The binder covers a surface of a DinB-like domain-containing protein from Cytophagales that is made up of several helices, a short stretch of strand, and loops, one of them long and rich in proline. All structures here are predictions, and every effect on binding is inferred from how the modelled interface scores, with nothing measured.

Target sequence: MEERDPATTNGPITPEERTYVVDTLLATRDALRQAVSGLSDDQQRYKTAPDRWSITACMEHIYLVERGISKAIHTAMLAPADPDRRMAIKVSDLFVIKAVRSRGVTIPAPTPFVPTGRFADVPSALEAFEQQRAATLTFAETAAADMRVHFFEHPVLGTLDAYQALLVIASHGERHRKQIEEIKASTAFPA

Starting binder sequence: DDDFDNISNEELKEALQLVLKKLEKYIEENDDDDDDDDDDFDSDDDDDDDDDEIEIFKILYDMQKDPFLEGWKDELTDEEKKGLLFFLNIFSN

Here is the predicted structure of the unmutated complex.
Amino acid sequence: MEERDPATTNGPITPEERTYVVDTLLATRDALRQAVSGLSDDQQRYKTAPDRWSITACMEHIYLVERGISKAIHTAMLAPADPDRRMAIKVSDLFVIKAVRSRGVTIPAPTPFVPTGRFADVPSALEAFEQQRAATLTFAETAAADMRVHFFEHPVLGTLDAYQALLVIASHGERHRKQIEEIKASTAFPA
Amino acid sequence: DDDFDNISNEELKEALQLVLKKLEKYIEENDDDDDDDDDDFDSDDDDDDDDDEIEIFKILYDMQKDPFLEGWKDELTDEEKKGLLFFLNIFSN
């Protein structure tokens, strides 16, 4: 993927940028579906430690975060376009992708994104996730408005544009797919 | 609606402070300015990815140390809360 310099980026996303994010959303959906395929009830509920998430909880978290980010994108796209705000962006697209995929630093999830047992099992969490991802994909494929001139103000990262928010969704899904594989690889994971 | 109703400014502040502490620790433990990578095996393929991650975390750390963030607001707008949760989810569990 060729990356544009944030300071000099002009105009809406390129066809290559649209293809990249759509393909990545499809690939992370398919990888998550595969990662949780065929699990027994015990495997779905297993935790490596009492304070760690089960696979079902990981799927709930992925869903909650994507739903929350999608609401933020919707709000940003309703605000007036503001091309001058691009000068406030401090981070590149590639920076966002790499930072979000990394598992080198973790914190407990903030309360709104902590899984609460909303889903009884992986199939029900996966169904909700896939419905949400379908809506995310429709936006990514068809949005006519220029994502590069609609923004979120983040107290820490500064200004992000709506395309970068889609990159967060895809990369976050991959981050937690890695976590799911770690759970499956643990010594005591049920047979 | 209810995605954001259950989080206080204090929880957000504590989460940000925790991210800052963990980033500082990660950078301190993984910064290779002082380390020569001269062990016995050949590792010439993807050193650039490791360098990129450390630099990314240094940038994130520097951005979070901004005096505005150290001077934390007593009240955040709904948009600011959404933005901060957005960032914190980069580092979530």

The starting binder cannot be placed reliably on the target. All mutations are in the binder, and each mutant is compared with the baseline, the best design so far.

## Positions 15 and 90

Combining p.Ala15Leu in helix 1 with p.Ile90Val in helix 3 gives a predicted gain. The binder now docks, with Leu15 against target Ile107 and Pro110. Val90 meets target Val100, and its backbone hydrogen-bonds to target Arg175. The larger leucine plausibly suits the nonpolar loop, but the effects cannot be separated. Both mutations enter the baseline.

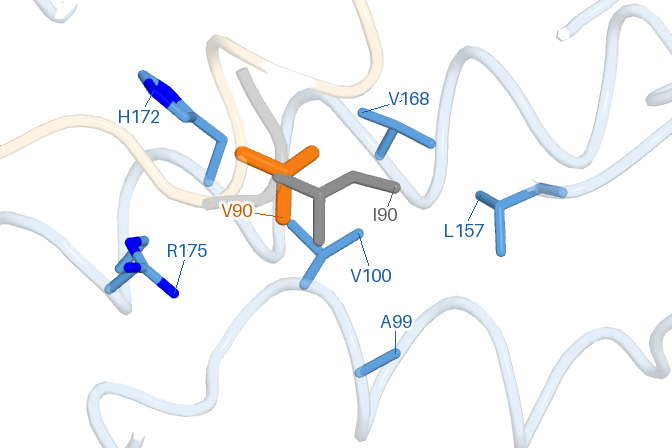
Close-up of p.Ile90Val near target Val100 and Arg175, with the old side chain gray, the new one orange and target residues blue. In every panel, a dashed line is a polar contact in that particular model; some don't hold up in repeat predictions, and the text doesn't count them.

## Position 89

The helix 3 mutation p.Asn89Ala is predicted to be beneficial. Asparagine lies against target Val65 and Phe113, whereas alanine touches Pro110 and Phe113, and binder Phe86 also reaches Phe113. A small, helix-favoring methyl group probably fits these nonpolar surroundings better than an amide. Ala89 is retained.

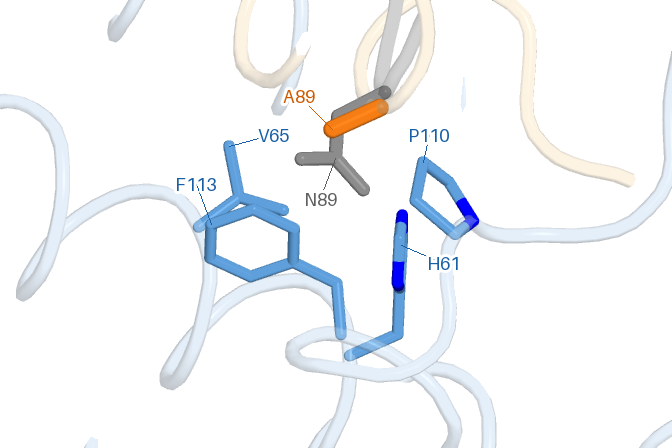
The p.Asn89Ala site with target Val65, Pro110 and Phe113.

## Positions 11 and 88

With p.Glu11Gly in helix 1 and p.Leu88Phe in helix 3, predicted binding is far weaker. No reliable complex emerges. Glycine cannot reproduce the hydrogen bonds from Glu11 to target Thr111, and phenylalanine may crowd target Ile107 and Pro110, where Leu88 fits. Neither is kept.

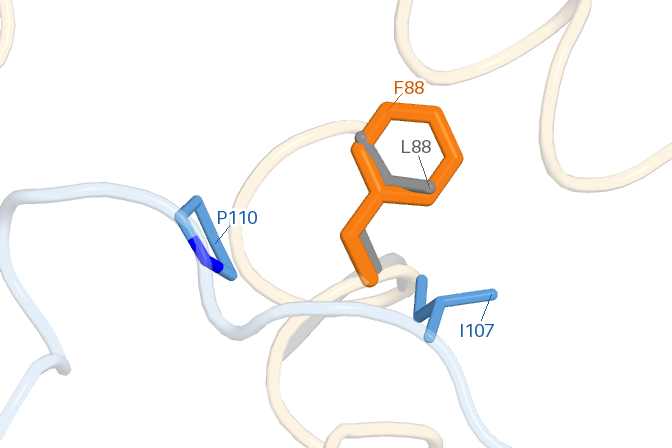
The p.Leu88Phe site with target Ile107 and Pro110.

## Positions 11 and 57

Pairing p.Glu11Asn with p.Phe57Pro produces a large predicted loss. Docking is again uncertain. The shorter asparagine may not reach target Thr111, while proline removes a ring lying along target Ser102, Gly104 and Val105 and probably distorts helix 2. The baseline stands.

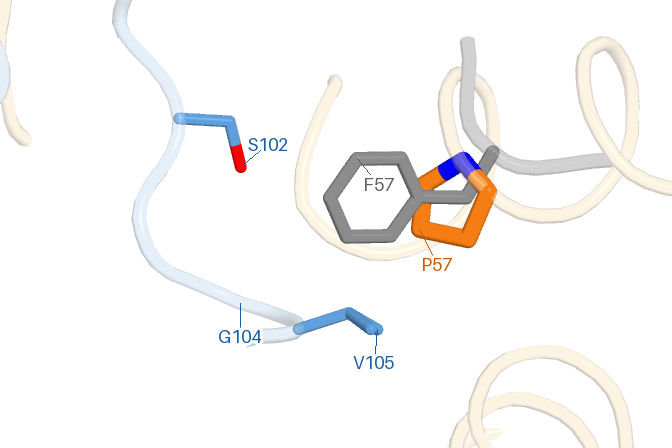
The p.Phe57Pro site with target Ser102, Gly104 and Val105.

## Positions 60, 80, 88 and 92

The mutant carrying p.Leu60Arg, p.Glu80Asn, p.Leu88Met and p.Ser92Thr ranks far lower. It has no dependable placement and is discarded. In the baseline, Leu60 of helix 2 meets target Phe95, a patch that a charge may suit poorly. However, the contacts of Leu88 and of loop residue Ser92 (with target Ala109) are also at stake, as is the marginal one between Glu80 and target Pro155.

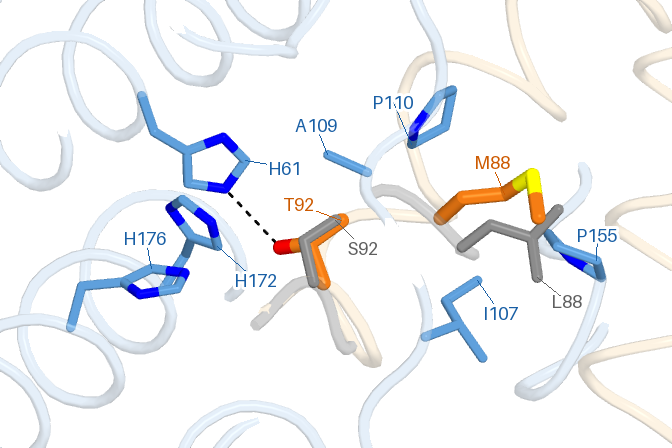
The p.Ser92Thr and p.Leu88Met sites with target Ile107, Ala109 and Pro110.

## Positions 22 and 23

Together, p.Lys22Pro and p.Leu23Ile are expected to reduce affinity sharply. The model loses its defined binding mode. Lys22 touches target Val105 and hydrogen-bonds to the Thr106 backbone, whereas Leu23 only grazes Val105. Proline would forfeit that bond and could kink helix 1, making it the likelier cause. Both are dropped.

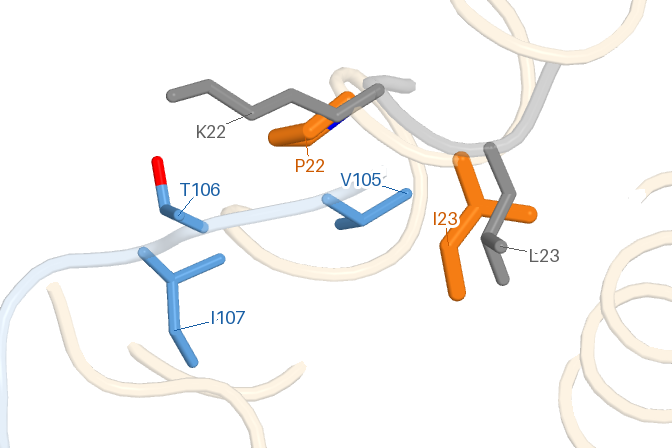
The p.Lys22Pro and p.Leu23Ile sites with target Val105 and Thr106.

## Position 16

In helix 1, p.Leu16Ala is predicted to be neutral. Leucine touches target Val156 and alanine makes no persistent contact, so this nonpolar interaction appears dispensable. The baseline keeps Leu16.

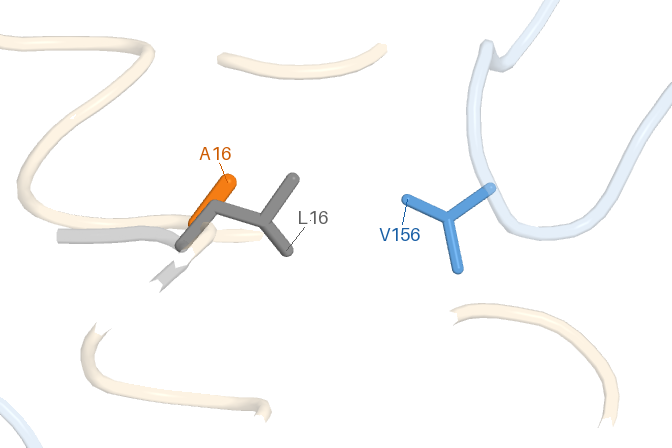
The p.Leu16Ala site with target Val156.

## Positions 2, 3, 57 and 86

Introducing p.Asp2Ile, p.Asp3Asn, p.Phe57Tyr and p.Phe86Leu leaves predicted binding essentially unchanged. In the N-terminal loop, Ile2 gains contact with target Gly68 as Asn3 loosens from target Pro112. Tyr57 adds hydrogen bonds to the target backbone at Gly104 and Val105, while Leu86 gives up target Ala72. Gains and losses may cancel, and the set is not adopted.

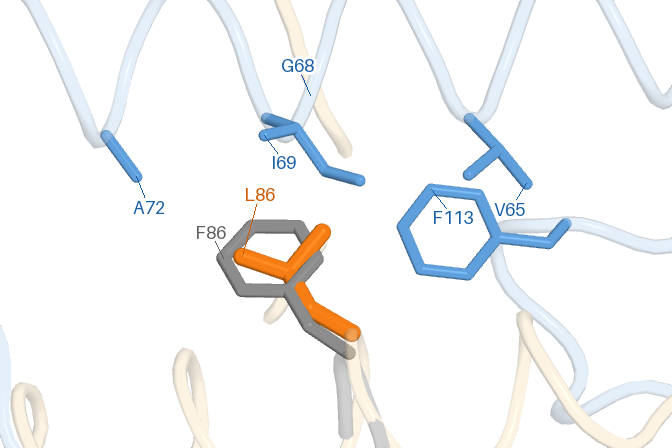
The p.Phe86Leu site with target Gly68, Ile69, Ala72 and Phe113.

## Positions 23, 67, 86 and 93

A mutant with p.Leu23Met, p.Pro67Ala, p.Phe86Leu and p.Asn93Gln ranks higher. Met23 rests more fully against target Val105. Ala67, in helix 2, meets target Val156 where proline skims Pro155, and Leu86 still covers target Gly68, Ile69 and Phe113.

At the C-terminus, Gln93 trades a hydrogen bond to target Arg52 for bonds to the Asp51 and Trp53 backbone, and its side chain now bonds to target Gln179. The longer amide may reach this polar site better, although no mutation is isolated. All four join the baseline.

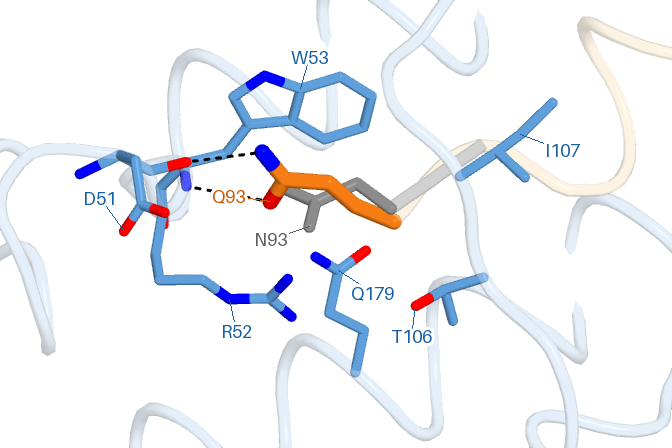
The p.Asn93Gln site with target Asp51, Arg52, Trp53 and Gln179.

## Positions 3, 15, 57 and 80

The combination of p.Asp3Asn, p.Leu15Ala, p.Phe57His and p.Glu80Tyr is predicted to be strongly deleterious. Neutralizing Asp3 removes its current salt bridge to target Arg67, Ala15 falls short of target Pro110, and His57 retains only target Val105. Binder Ile7 and Glu11 also lose contacts, suggesting that the N-terminal region loosens. Closer contact between Tyr80 and target Pro155 does not compensate, and the baseline remains.

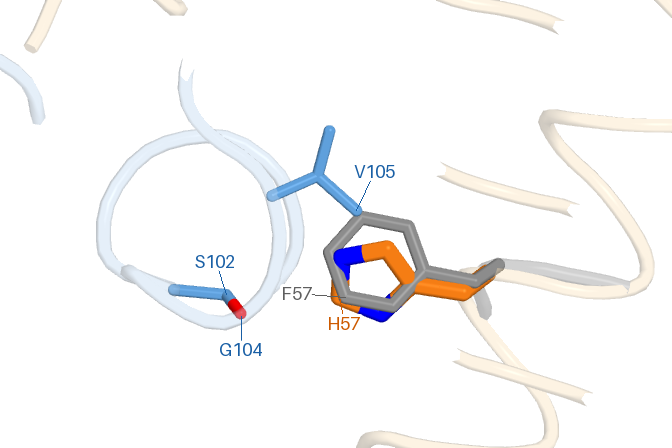
The p.Phe57His site with target Ser102, Gly104 and Val105.

## Positions 63 and 87

Predicted binding is weaker with p.Met63Ile in helix 2 and p.Phe87Asn in helix 3. Met63 spans target Lys90, Val91, Val156 and Leu157, but the branched isoleucine reaches only Lys90. Asn87 hydrogen-bonds to target His154 yet loses the ring's contact with Leu157. Reduced nonpolar coverage may explain the result, and neither is retained.

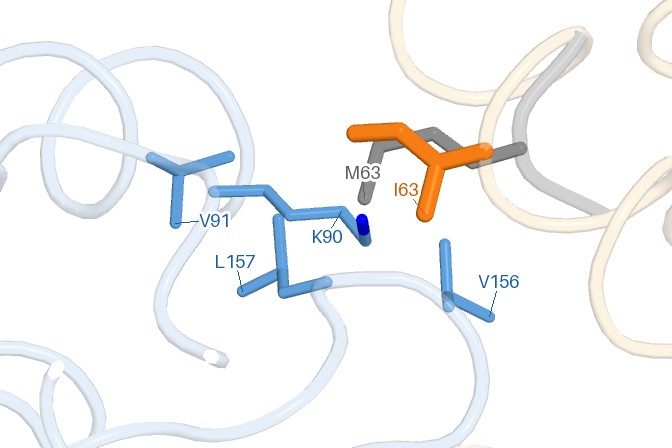
The p.Met63Ile site with target Lys90, Val91, Val156 and Leu157.

## Positions 19 and 87

The pair p.Val19Leu and p.Phe87Tyr is expected to enhance affinity. In helix 1, Leu19 keeps valine's contact with target Ile107, and nearby Leu15 gains target Pro108. Tyr87 extends the ring's coverage from target His154 and Leu157 to Val156. Slightly larger side chains may fill both sites better, and this mutant becomes the baseline.

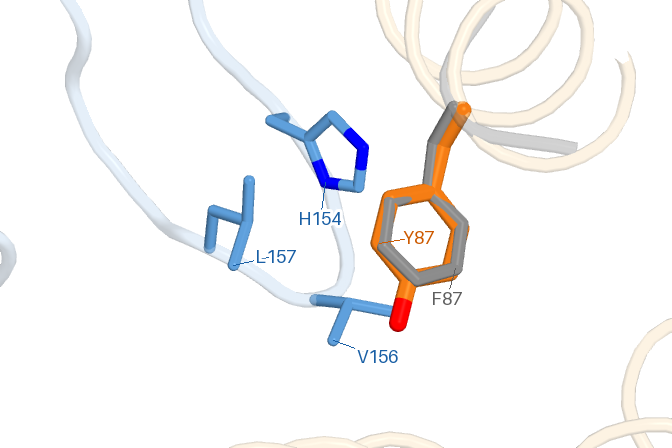
The p.Phe87Tyr site with target His154, Val156 and Leu157.

## Positions 87 and 91

Applying p.Tyr87Phe and p.Phe91Asn in helix 3 brings a predicted loss. Both positions keep their partners, including the backbone hydrogen bonds from residue 91 to target Ile107 and Arg175. Binder Phe57 loses target Ser102, but the contacts offer no clear explanation. The mutant is set aside.

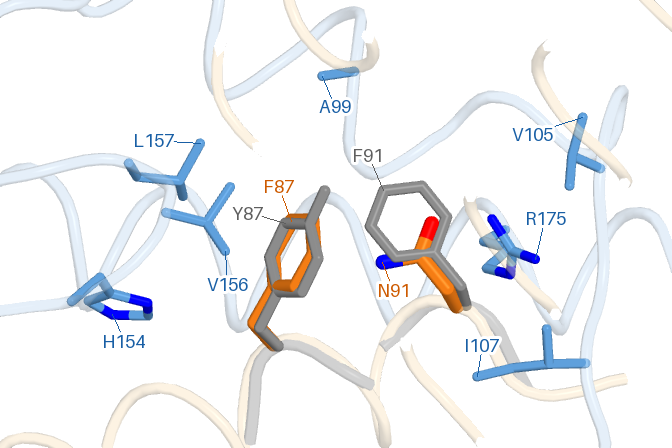
The p.Phe91Asn and p.Tyr87Phe sites with target Ile107, His154, Val156, Leu157 and Arg175.

## Positions 63 and 87 revisited

When p.Met63Arg accompanies p.Tyr87Phe, the design ranks lower. Arg63 hydrogen-bonds to the backbone of target Lys90 but gives up nonpolar contact with Val91, Val156 and Leu157. Phe87 also loses target Val156. Either change could be responsible, and the baseline is unaltered.

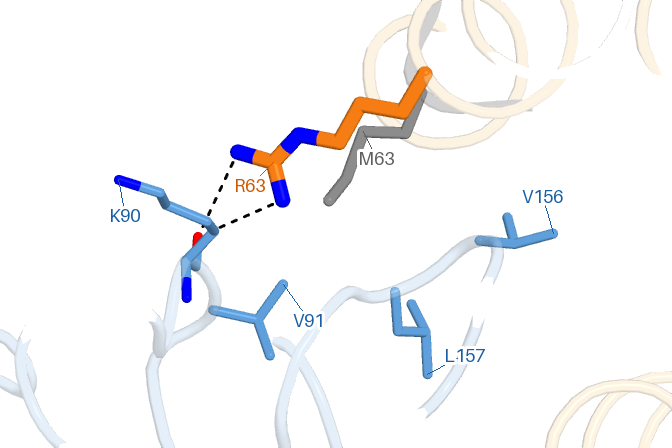
The p.Met63Arg site with target Lys90, Val91, Val156 and Leu157.

## Position 63

On its own, p.Met63Arg is predicted to be neutral. Hydrogen bonds to the backbone of target Lys90 and Leu157 may offset the lost methionine packing. The comparison implicates p.Tyr87Phe in the preceding loss, although no hydrogen bond from the tyrosine hydroxyl is modelled. Met63 stays.

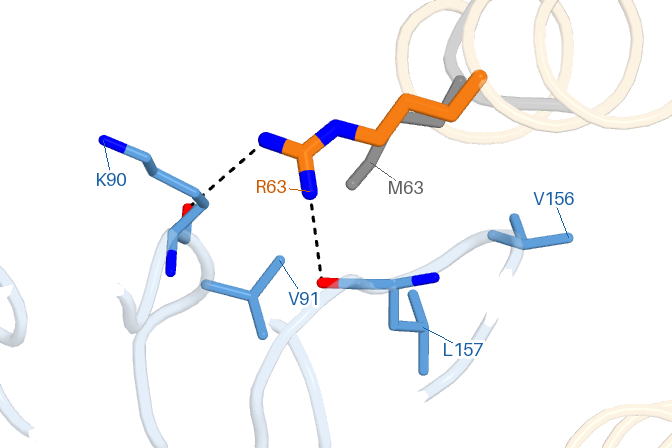
The single p.Met63Arg mutation with target Lys90, Val91, Val156 and Leu157.

## Positions 79, 86, 89 and 91

Altering helix 3 with p.Glu79Met, p.Leu86Glu, p.Ala89Leu and p.Phe91Glu causes a large predicted loss. The binder can no longer be positioned with confidence. Methionine cannot make Glu79's hydrogen bond to the target Glu153 backbone. The new glutamates bring charge to sites beside target Ile69, Phe113 and Ile107, and Leu89 may overfill the space by target Pro110. Any of these could contribute, and none is kept.

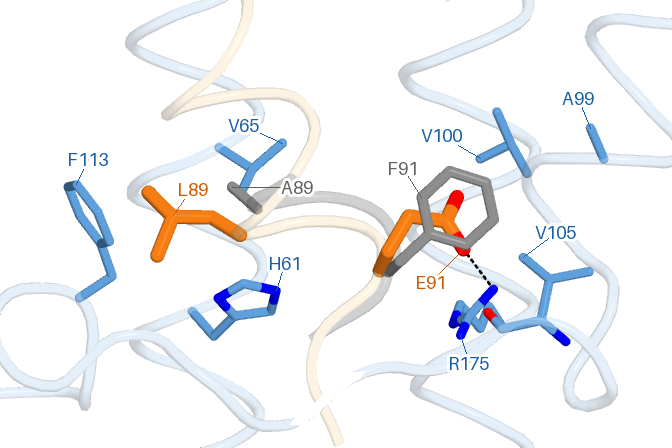
The p.Phe91Glu and p.Ala89Leu sites with target His61, Val65, Phe113 and Arg175.

## Position 87

The single mutation p.Tyr87Val is expected to reduce affinity greatly. Valine still touches target His154 and Leu157 but misses Val156, and binder Phe91 loses its packing against target Ile107. A short, branched side chain probably cannot fill the ring's space and may also weaken helix 3. Tyr87 is retained.

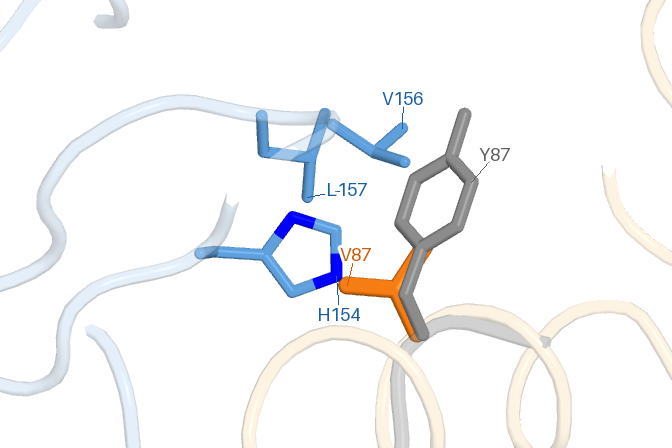
The p.Tyr87Val site with target His154, Val156 and Leu157.

## The resulting design and the target's preferences

The best design overall is the baseline established by p.Val19Leu and p.Phe87Tyr. It ranks far higher than the start and has a confidently predicted interface.

Final binder sequence: DDDFDNISNEELKELLQLLLKKMEKYIEENDDDDDDDDDDFDSDDDDDDDDDEIEIFKILYDMQKDAFLEGWKDELTDEEKKGLLLYLAVFSQ

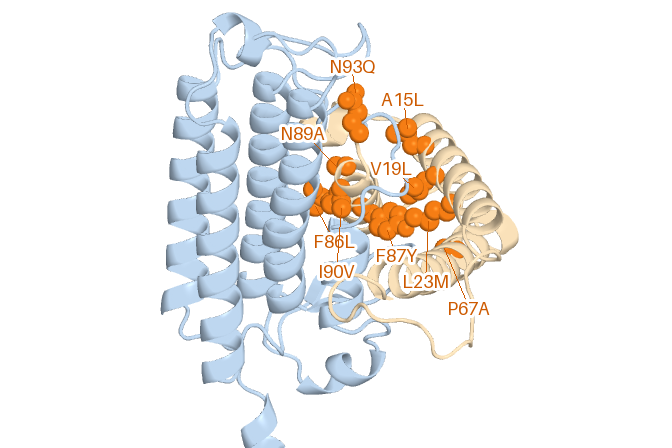
The whole final complex, with the target pale blue, the binder pale orange and side chains that differ from the start as orange spheres.

The predictions favor nonpolar coverage of the target's long loop, from Val105 to Phe113, here supplied by binder Leu15, Leu19, Met23, Phe57, Leu86, Leu88 and Phe91. Single mutations give the firmest guidance: small alanine at binder position 89, beside target Pro110 and Phe113, and a large ring at 87, preferably tyrosine, against target His154, Val156 and Leu157. Binder position 16 tolerates alanine, and 63 accepts arginine.

Polar anchors complete the modelled interface, though none is tested alone. Binder Asp3 pairs with target Arg67, Glu11 with Thr111, Lys22 with Thr106 and Gln93 with Gln179, while the backbone at binder positions 90 and 91 engages target Arg175.

The predictions disfavor shrinking residue 87. With less certainty, because these mutations occur only in combination, they also argue against prolines within the binder's helices, charges at its positions 60, 86 and 91, extra bulk at 88 or 89, and shortening Leu15 or Glu11.